# Reshaping a minibinder against a bacterial enoyl-CoA hydratase-related protein

The surface this binder covers is built around an exposed strand, with hydrophobic loops and helices on either side and a few charged residues at the margins. It belongs to a bacterial enoyl-CoA hydratase-related protein. All structures and binding effects described here are predicted by computation, not measured.

Target sequence: MSDVALVEVTNGVADVRLNRPHVMNAFNDDMFEVPVIAAIHGAAVGAGLQLALGADLRYATPTAKFAVGEINWGLIPDMGGTQLLPPLIGLDHARDLIYSGRTITGAVAAQLGLVTALFEDPLSAARDWARMVASRNPHAIRDAKALTALTQPVSAEGLLAERKAMRQTMGSENQIEAVRANLEGRGPRFTQ

Starting binder, 64 residues: GPRPYYTIEVSISPVGGDPDDPDIEILGPFRDPLPRVEEVAERLRERLAELSDEITFTVRVVLN

This is the structural model for those sequences.
Amino acid sequence: MSDVALVEVTNGVADVRLNRPHVMNAFNDDMFEVPVIAAIHGAAVGAGLQLALGADLRYATPTAKFAVGEINWGLIPDMGGTQLLPPLIGLDHARDLIYSGRTITGAVAAQLGLVTALFEDPLSAARDWARMVASRNPHAIRDAKALTALTQPVSAEGLLAERKAMRQTMGSENQIEAVRANLEGRGPRFTQ
Amino acid sequence: GPRPYYTIEVSISPVGGDPDDPDIEILGPFRDPLPRVEEVAERLRERLAELSDEITFTVRVVLN
Repeated sequence: MSDVALVEVTNGVADVRLNRPHVMNAFNDDMFEVPVIAAIHGAAVGAGLQLALGADLRYATPTAKFAVGEINWGLIPDMGGTQLLPPLIGLDHARDLIYSGRTITGAVAAQLGLVTALFEDPLSAARDWARMVASRNPHAIRDAKALTALTQPVSAEGLLAERKAMRQTMGSENQIEAVRANLEGRGPRFTQ
Repeated sequence: GPRPYYTIEVSISPVGGDPDDPDIEILGPFRDPLPRVEEVAERLRERLAELSDEITFTVRVVLN
């Protein structure tokens, strides 16, 4: 029995396979018709933030830490962050967080629209939310999720472009320098 | 009375982060039989395993 993955790694065929299954946010997948809620107590940073963006809504503590931190390592978000964040908080705020890599609190995230609501115990609140949703017409809930998704479609073209950009950035001279500078606690020296 | 349902709870922490303070993602409610819900949970484990250099995670099916 041949290993299909080994056969497909050598050319652009491998790129097509990697762009779809490996970069898609696990929680923002068309096959999940059920609601998804994220409860964030301490931090949602980098991959953690991008996974939380795949949920339908986010509950957090006021003091939780949020960052699109990939730029601190010379990278971009590559799990849909460039596509999912702007519809939630607006293009300008999304660019601010992506370009700066700065950390904000759950309270600020709620003001921007990144966090749906604040709780001292967001996990308990999320479980209460799930219980309430469970009492509703499940077909209507599934329909509402599908219909609301039509207003902010995640572009397959955008996700592929994000993946391609990340592949070109990862391992570049400037990306390696960003990592070294970060680990050494110094300013980076980039080329043009 | 209320009918039982399943949720899938996913605990996520960054590698090198505080393991005592994970983020939780909750999927559901599921009214499907347990084997169908376990299939969804297994697909989630497979997808999250691709991120094992960046996160640690658990996936569990919860009866409610």

At the outset, the binder's second strand pairs with the exposed target strand, and its helix lies alongside. Each step alters the binder and is compared with the best design so far.

## Step 1: serine in place of Leu48

Leu48, in the binder's helix, packs against target Leu51. With serine there, the design ranks lower, so leucine stays. Ser48 holds no steady target contact, and nearby Arg47 and Glu50 lose hydrogen bonds to the target. A short polar side chain probably leaves this hydrophobic spot poorly covered.

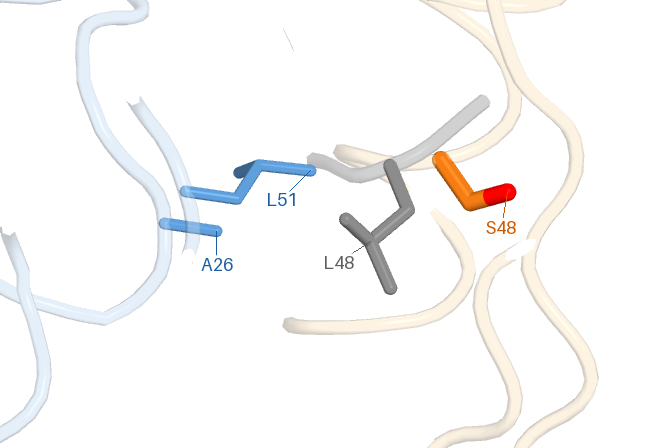
Serine in place of Leu48 near target Ala26 and Leu51, with the old side chain gray, the new one orange and target residues blue. These views use one predicted model apiece and draw its polar contacts as dashes; some don't hold up in repeat predictions, and the text doesn't count them.

## Step 2: threonine in place of Glu25, leucine in place of Glu54

Glu25, on the second strand, lies against target Phe27 and Ala38 and hydrogen-bonds to the backbone of Ala52. Glu54, in the loop after the helix, touches target Ala47. The pair ranks far higher, and both replacements are carried forward.

Thr25 keeps the packing without the hydrogen bond, and Leu54 still touches Ala47. Removing charge from nonpolar surroundings may help, as may threonine's preference for strands, but this step cannot divide the credit.

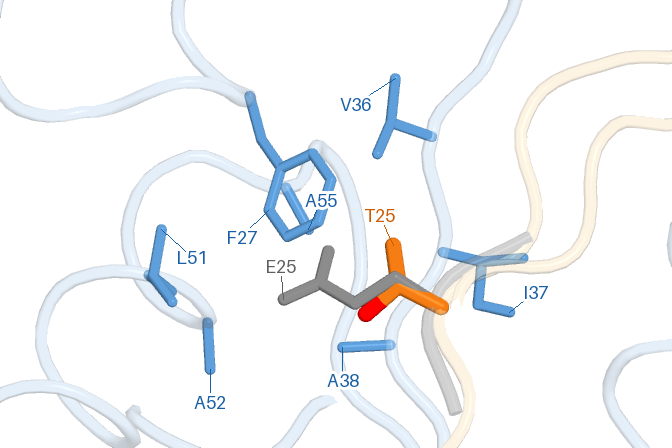
Threonine in place of Glu25, with target Phe27, Ala38 and Ala52.

## Step 3: phenylalanine in place of Gly28

Gly28, further along that strand, makes a backbone hydrogen bond with target Pro35. The phenylalanine version ranks higher and becomes the best design so far.

The ring packs against target Phe27, Phe32, Val34 and Val36, plausibly filling a hydrophobic patch that glycine cannot reach. The bond to Pro35 goes, while binder Asp23 gains backbone bonds to target His41 and Gly42. The strand appears to slide by one residue, which would explain why its side chains have different partners in later steps.

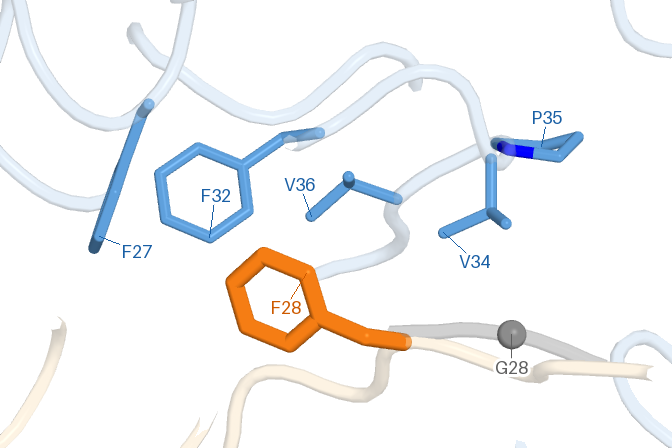
Phenylalanine in place of Gly28, among target Phe27, Phe32, Val34 and Val36.

## Step 4: glutamine in place of Asp32, glutamate in place of Asp53

Both are loop residues: Asp32 grazes target Arg142, and Asp53 grazes target Val13. The ranking holds level, and neither replacement is kept. Gln32 has no steady partner and Glu53 only brushes Val13, so there seems to be little interaction to gain or lose.

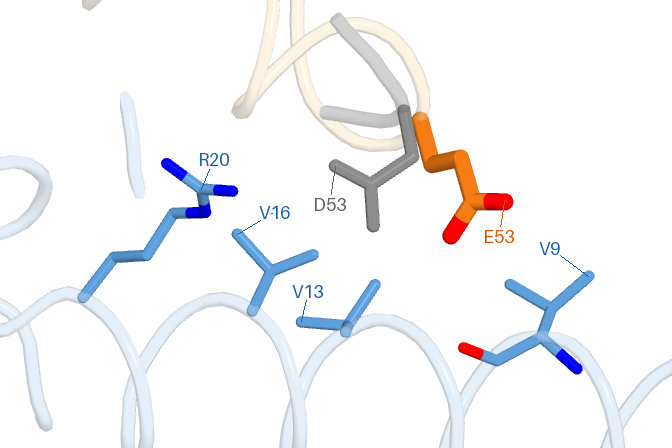
Glutamate in place of Asp53, with target Val13, Val16 and Arg20.

## Step 5: tyrosine in place of Arg36, leucine in place of Val40

Near the start of the helix, Arg36 has only faint contact with target Met31, while Val40 rests on target Phe32. This design ranks about the same and is set aside. Tyr36 finds no lasting contact, and Leu40 moves over to Met31, apparently trading one hydrophobic partner for another.

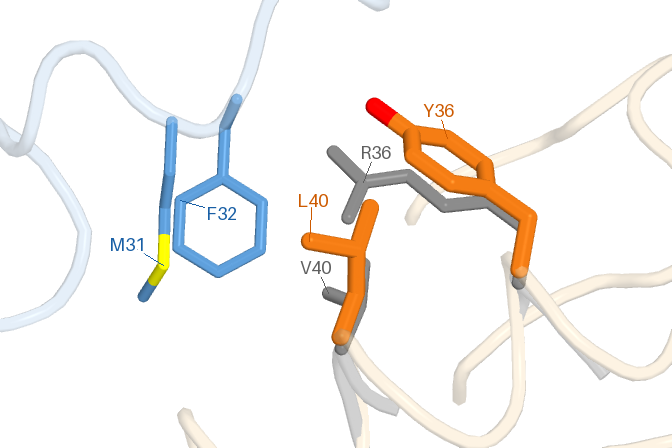
Tyrosine in place of Arg36 and leucine in place of Val40, near target Met31 and Phe32.

## Step 6: serine in place of Arg47, glutamate in place of Asp53

From the helix, Arg47 forms a salt bridge with target Asp29, packs on Ala26 and hydrogen-bonds to its backbone. Asp53 lightly touches target Val13. The ranking hardly moves, so both original residues remain.

Ser47 only skims Ala26, and Glu53 skims target Gly12. The lost salt bridge may be worth little because water competes well for exposed charges.

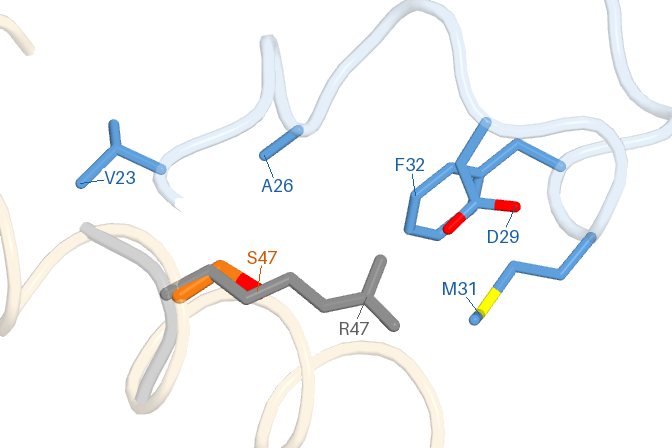
Serine in place of Arg47, with target Ala26 and Asp29.

## Step 7: isoleucine in place of Leu44, glutamate in place of Leu54

The helix residue Leu44 packs against target Phe27 and Phe32, and Leu54 now lies against target Arg17 and Ala47. Together the replacements rank level with the best design so far and are dropped.

Ile44 keeps Phe27 and exchanges Phe32 for Met31. Glu54 keeps Ala47 and forms salt bridges with target Arg17 and Arg20. That glutamate can return hints that position 25 mattered more in step 2, though neither step isolates it.

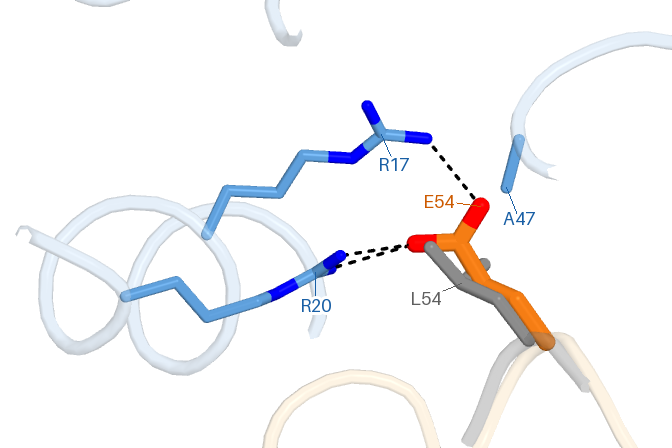
Glutamate in place of Leu54, with target Arg17, Arg20 and Ala47.

## Step 8: leucine in place of Arg31

Arg31, in the loop after the second strand, leans on target Ala134 and Pro138. Leucine ranks no higher or lower, and arginine stays. Leu31 touches only Pro138, which suggests that neither the charge nor the Ala134 contact is essential here.

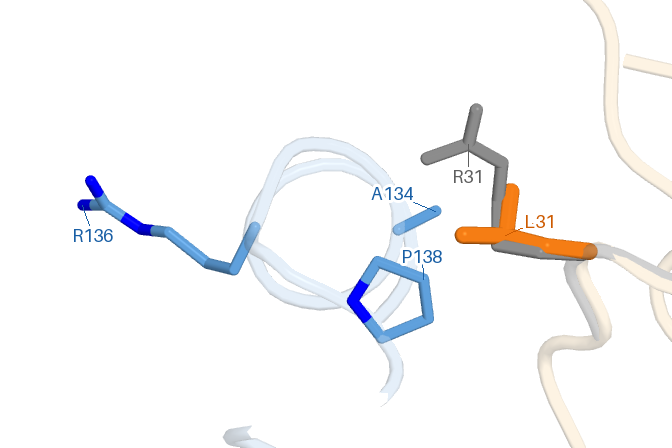
Leucine in place of Arg31, near target Ala134 and Pro138.

## Step 9: aspartate in place of Glu9

Glu9, on the first strand, forms a salt bridge with target Arg127. The ranking is essentially unchanged, and glutamate is retained. The shorter acid still reaches Arg127, which probably explains the tie despite some reshuffled packing elsewhere.

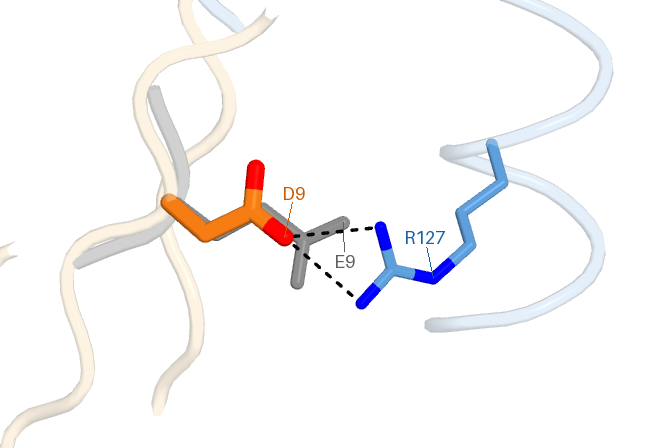
Aspartate in place of Glu9, beside target Arg127.

## Step 10: isoleucine in place of Val40

Val40 sits against target Phe32. Isoleucine ranks about equally and is not adopted. It touches the same ring, and its extra carbon finds no new partner, so the larger side chain seems to add little.

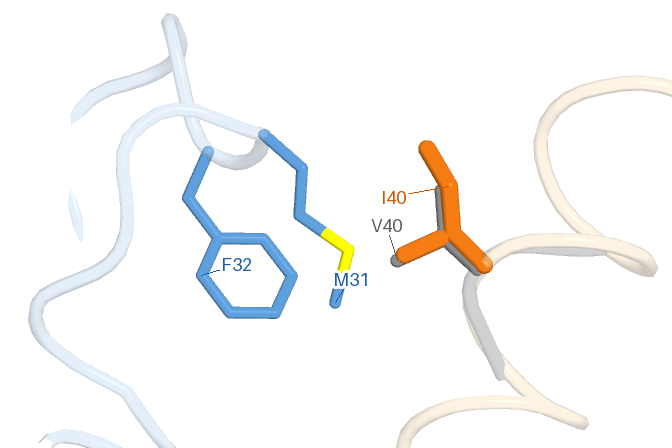
Isoleucine in place of Val40, with target Met31 and Phe32.

## Step 11: tryptophan in place of Ile26

Ile26, in the middle of the second strand, now packs against target Phe27 and Ala38. With tryptophan the design ranks far lower, and isoleucine stays.

Trp26 keeps those partners, adds target Val36, Leu51 and Ala52, and hydrogen-bonds to the Leu51 backbone. However, binder Ile12 and Leu48 both lose their hold on target Leu51. The bulky ring likely crowds out its neighbours, so a residue can touch more of the target while the whole interface fits less well.

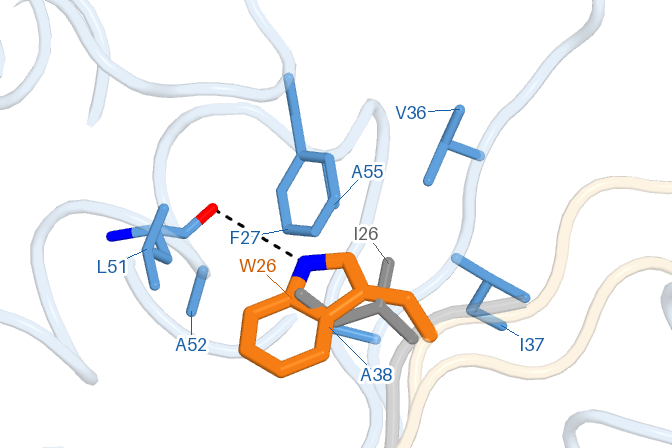
Tryptophan in place of Ile26, among target Phe27, Val36, Ala38, Leu51 and Ala52.

## Step 12: methionine in place of Arg43

Arg43, in the helix, lies against target Met31. The result is a tie in ranking, and methionine is not kept. Met43 reaches target Phe32 as well, but extra packing at this probably exposed edge appears to count for little.

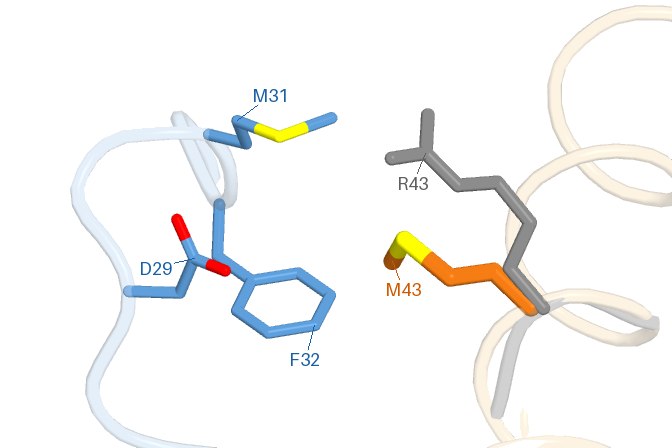
Methionine in place of Arg43, near target Met31 and Phe32.

## Step 13: glutamine in place of Arg43

The same arginine, resting on target Met31, now gives way to a neutral polar residue. Again the design ranks about the same, and arginine remains. Gln43 scarcely reaches Met31. With both more and less packing tolerated, this position seems to carry little of the interface.

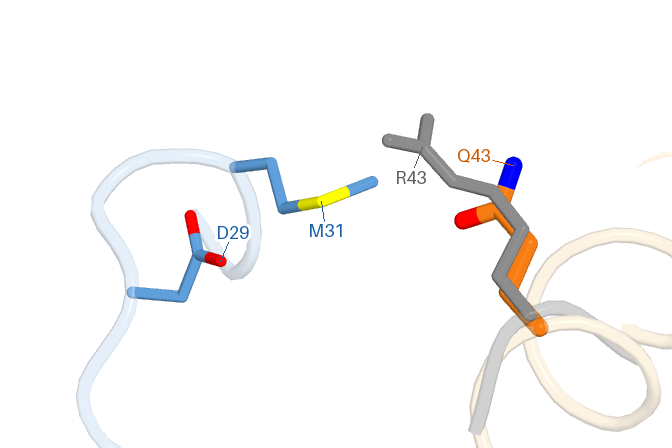
Glutamine in place of Arg43, near target Asp29 and Met31.

## Step 14: isoleucine in place of Pro29

Pro29, toward the end of the second strand, touches target Ala130. Isoleucine ranks higher and is carried forward.

Ile29 forms a backbone hydrogen bond with target Pro35 and packs against Pro35, Trp129, Ala130 and Ala134. Proline has no backbone NH to donate, so replacing it likely extends the strand pairing, while the branched side chain covers more of the target helix.

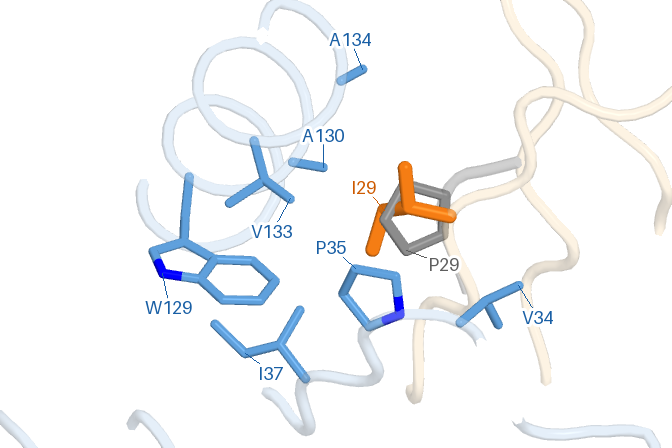
Isoleucine in place of Pro29, with target Pro35, Trp129, Ala130 and Ala134.

## Step 15: arginine in place of Thr25, valine in place of Ile29

Thr25 now pairs its backbone with target Ala39 and packs on Leu123. Ile29 bonds to target Pro35 and packs against it, Trp129, Ala130 and Ala134. The ranking shows no real change, so threonine and isoleucine stay.

Arg25 keeps both contacts, though it brings positive charge near target Arg127. Val29 keeps the backbone bond but packs only on the two alanines. The preserved backbone pairing may matter more than the exact side chains.

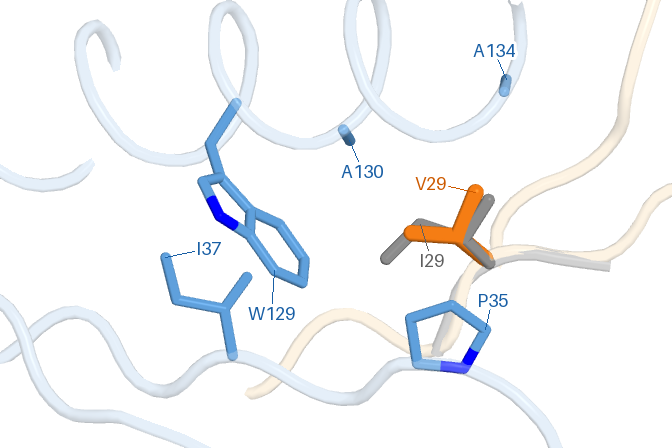
Valine in place of Ile29, with target Pro35, Trp129, Ala130 and Ala134.

## Step 16: lysine in place of Arg31, tyrosine in place of Val40

Arg31 packs on target Ala134 and Pro138 and now hydrogen-bonds to the Ala134 backbone. Val40 touches target Met31 and Phe32. This combination ranks on a par with the best design so far and is left behind. Both new residues reproduce the old contacts, and position 40 evidently has room for a ring.

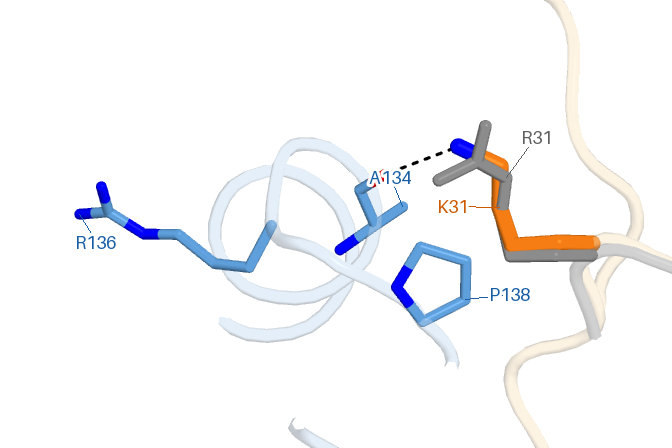
Lysine in place of Arg31, near target Ala134 and Pro138.

## Step 17: phenylalanine in place of Leu51

The binder's Leu51, late in the helix, packs against the target's own Leu51 and Met79. Phenylalanine leaves the ranking about where it was and is not retained. The ring keeps Met79 and swaps target Leu51 for Arg20, apparently an even exchange.

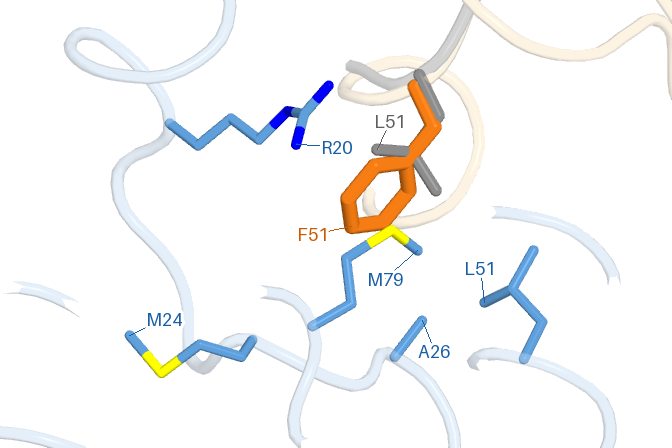
Phenylalanine in place of binder Leu51, with target Arg20, Leu51 and Met79.

## The final design

The best design overall comes from step 14. It carries Thr25, Phe28, Ile29 and Leu54, ranks far higher than the start, and has a confidently predicted interface.

Final sequence: GPRPYYTIEVSISPVGGDPDDPDITILFIFRDPLPRVEEVAERLRERLAELSDLITFTVRVVLN

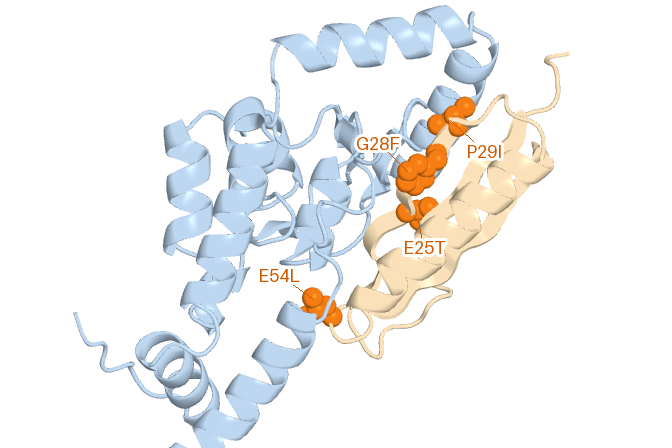
The whole final complex, with the target pale blue, the binder pale orange and the side chains that differ from the start as orange spheres.

## What this target wants from a binder

The predictions favor a well-paired binder strand, with the backbones of positions 23, 25, 27 and 29 bonded to the target stretch from Pro35 to Gly42. Position 29 suits a branched hydrophobic residue with a free backbone NH. Position 28 suits phenylalanine, set against target Phe27, Phe32, Val34 and Val36. Position 26 does well with a moderate aliphatic side chain such as isoleucine, which leaves room for binder Ile12 and Leu48 to reach target Leu51.

Along the helix, the modelled interface favors leucine at 48 and accepts some variety of hydrophobic side chains at 40, 44 and 51. Positions 31, 32, 36, 43, 47 and 53 tolerate the replacements tried, and adding or removing salt bridges at the margins brings no clear change.

The predictions argue against tryptophan at 26, glycine at 28, proline at 29 and serine at 48. They also favor leaving the starting pair of glutamates at 25 and 54 behind, with the one facing target Phe27 and Ala38 the likelier liability.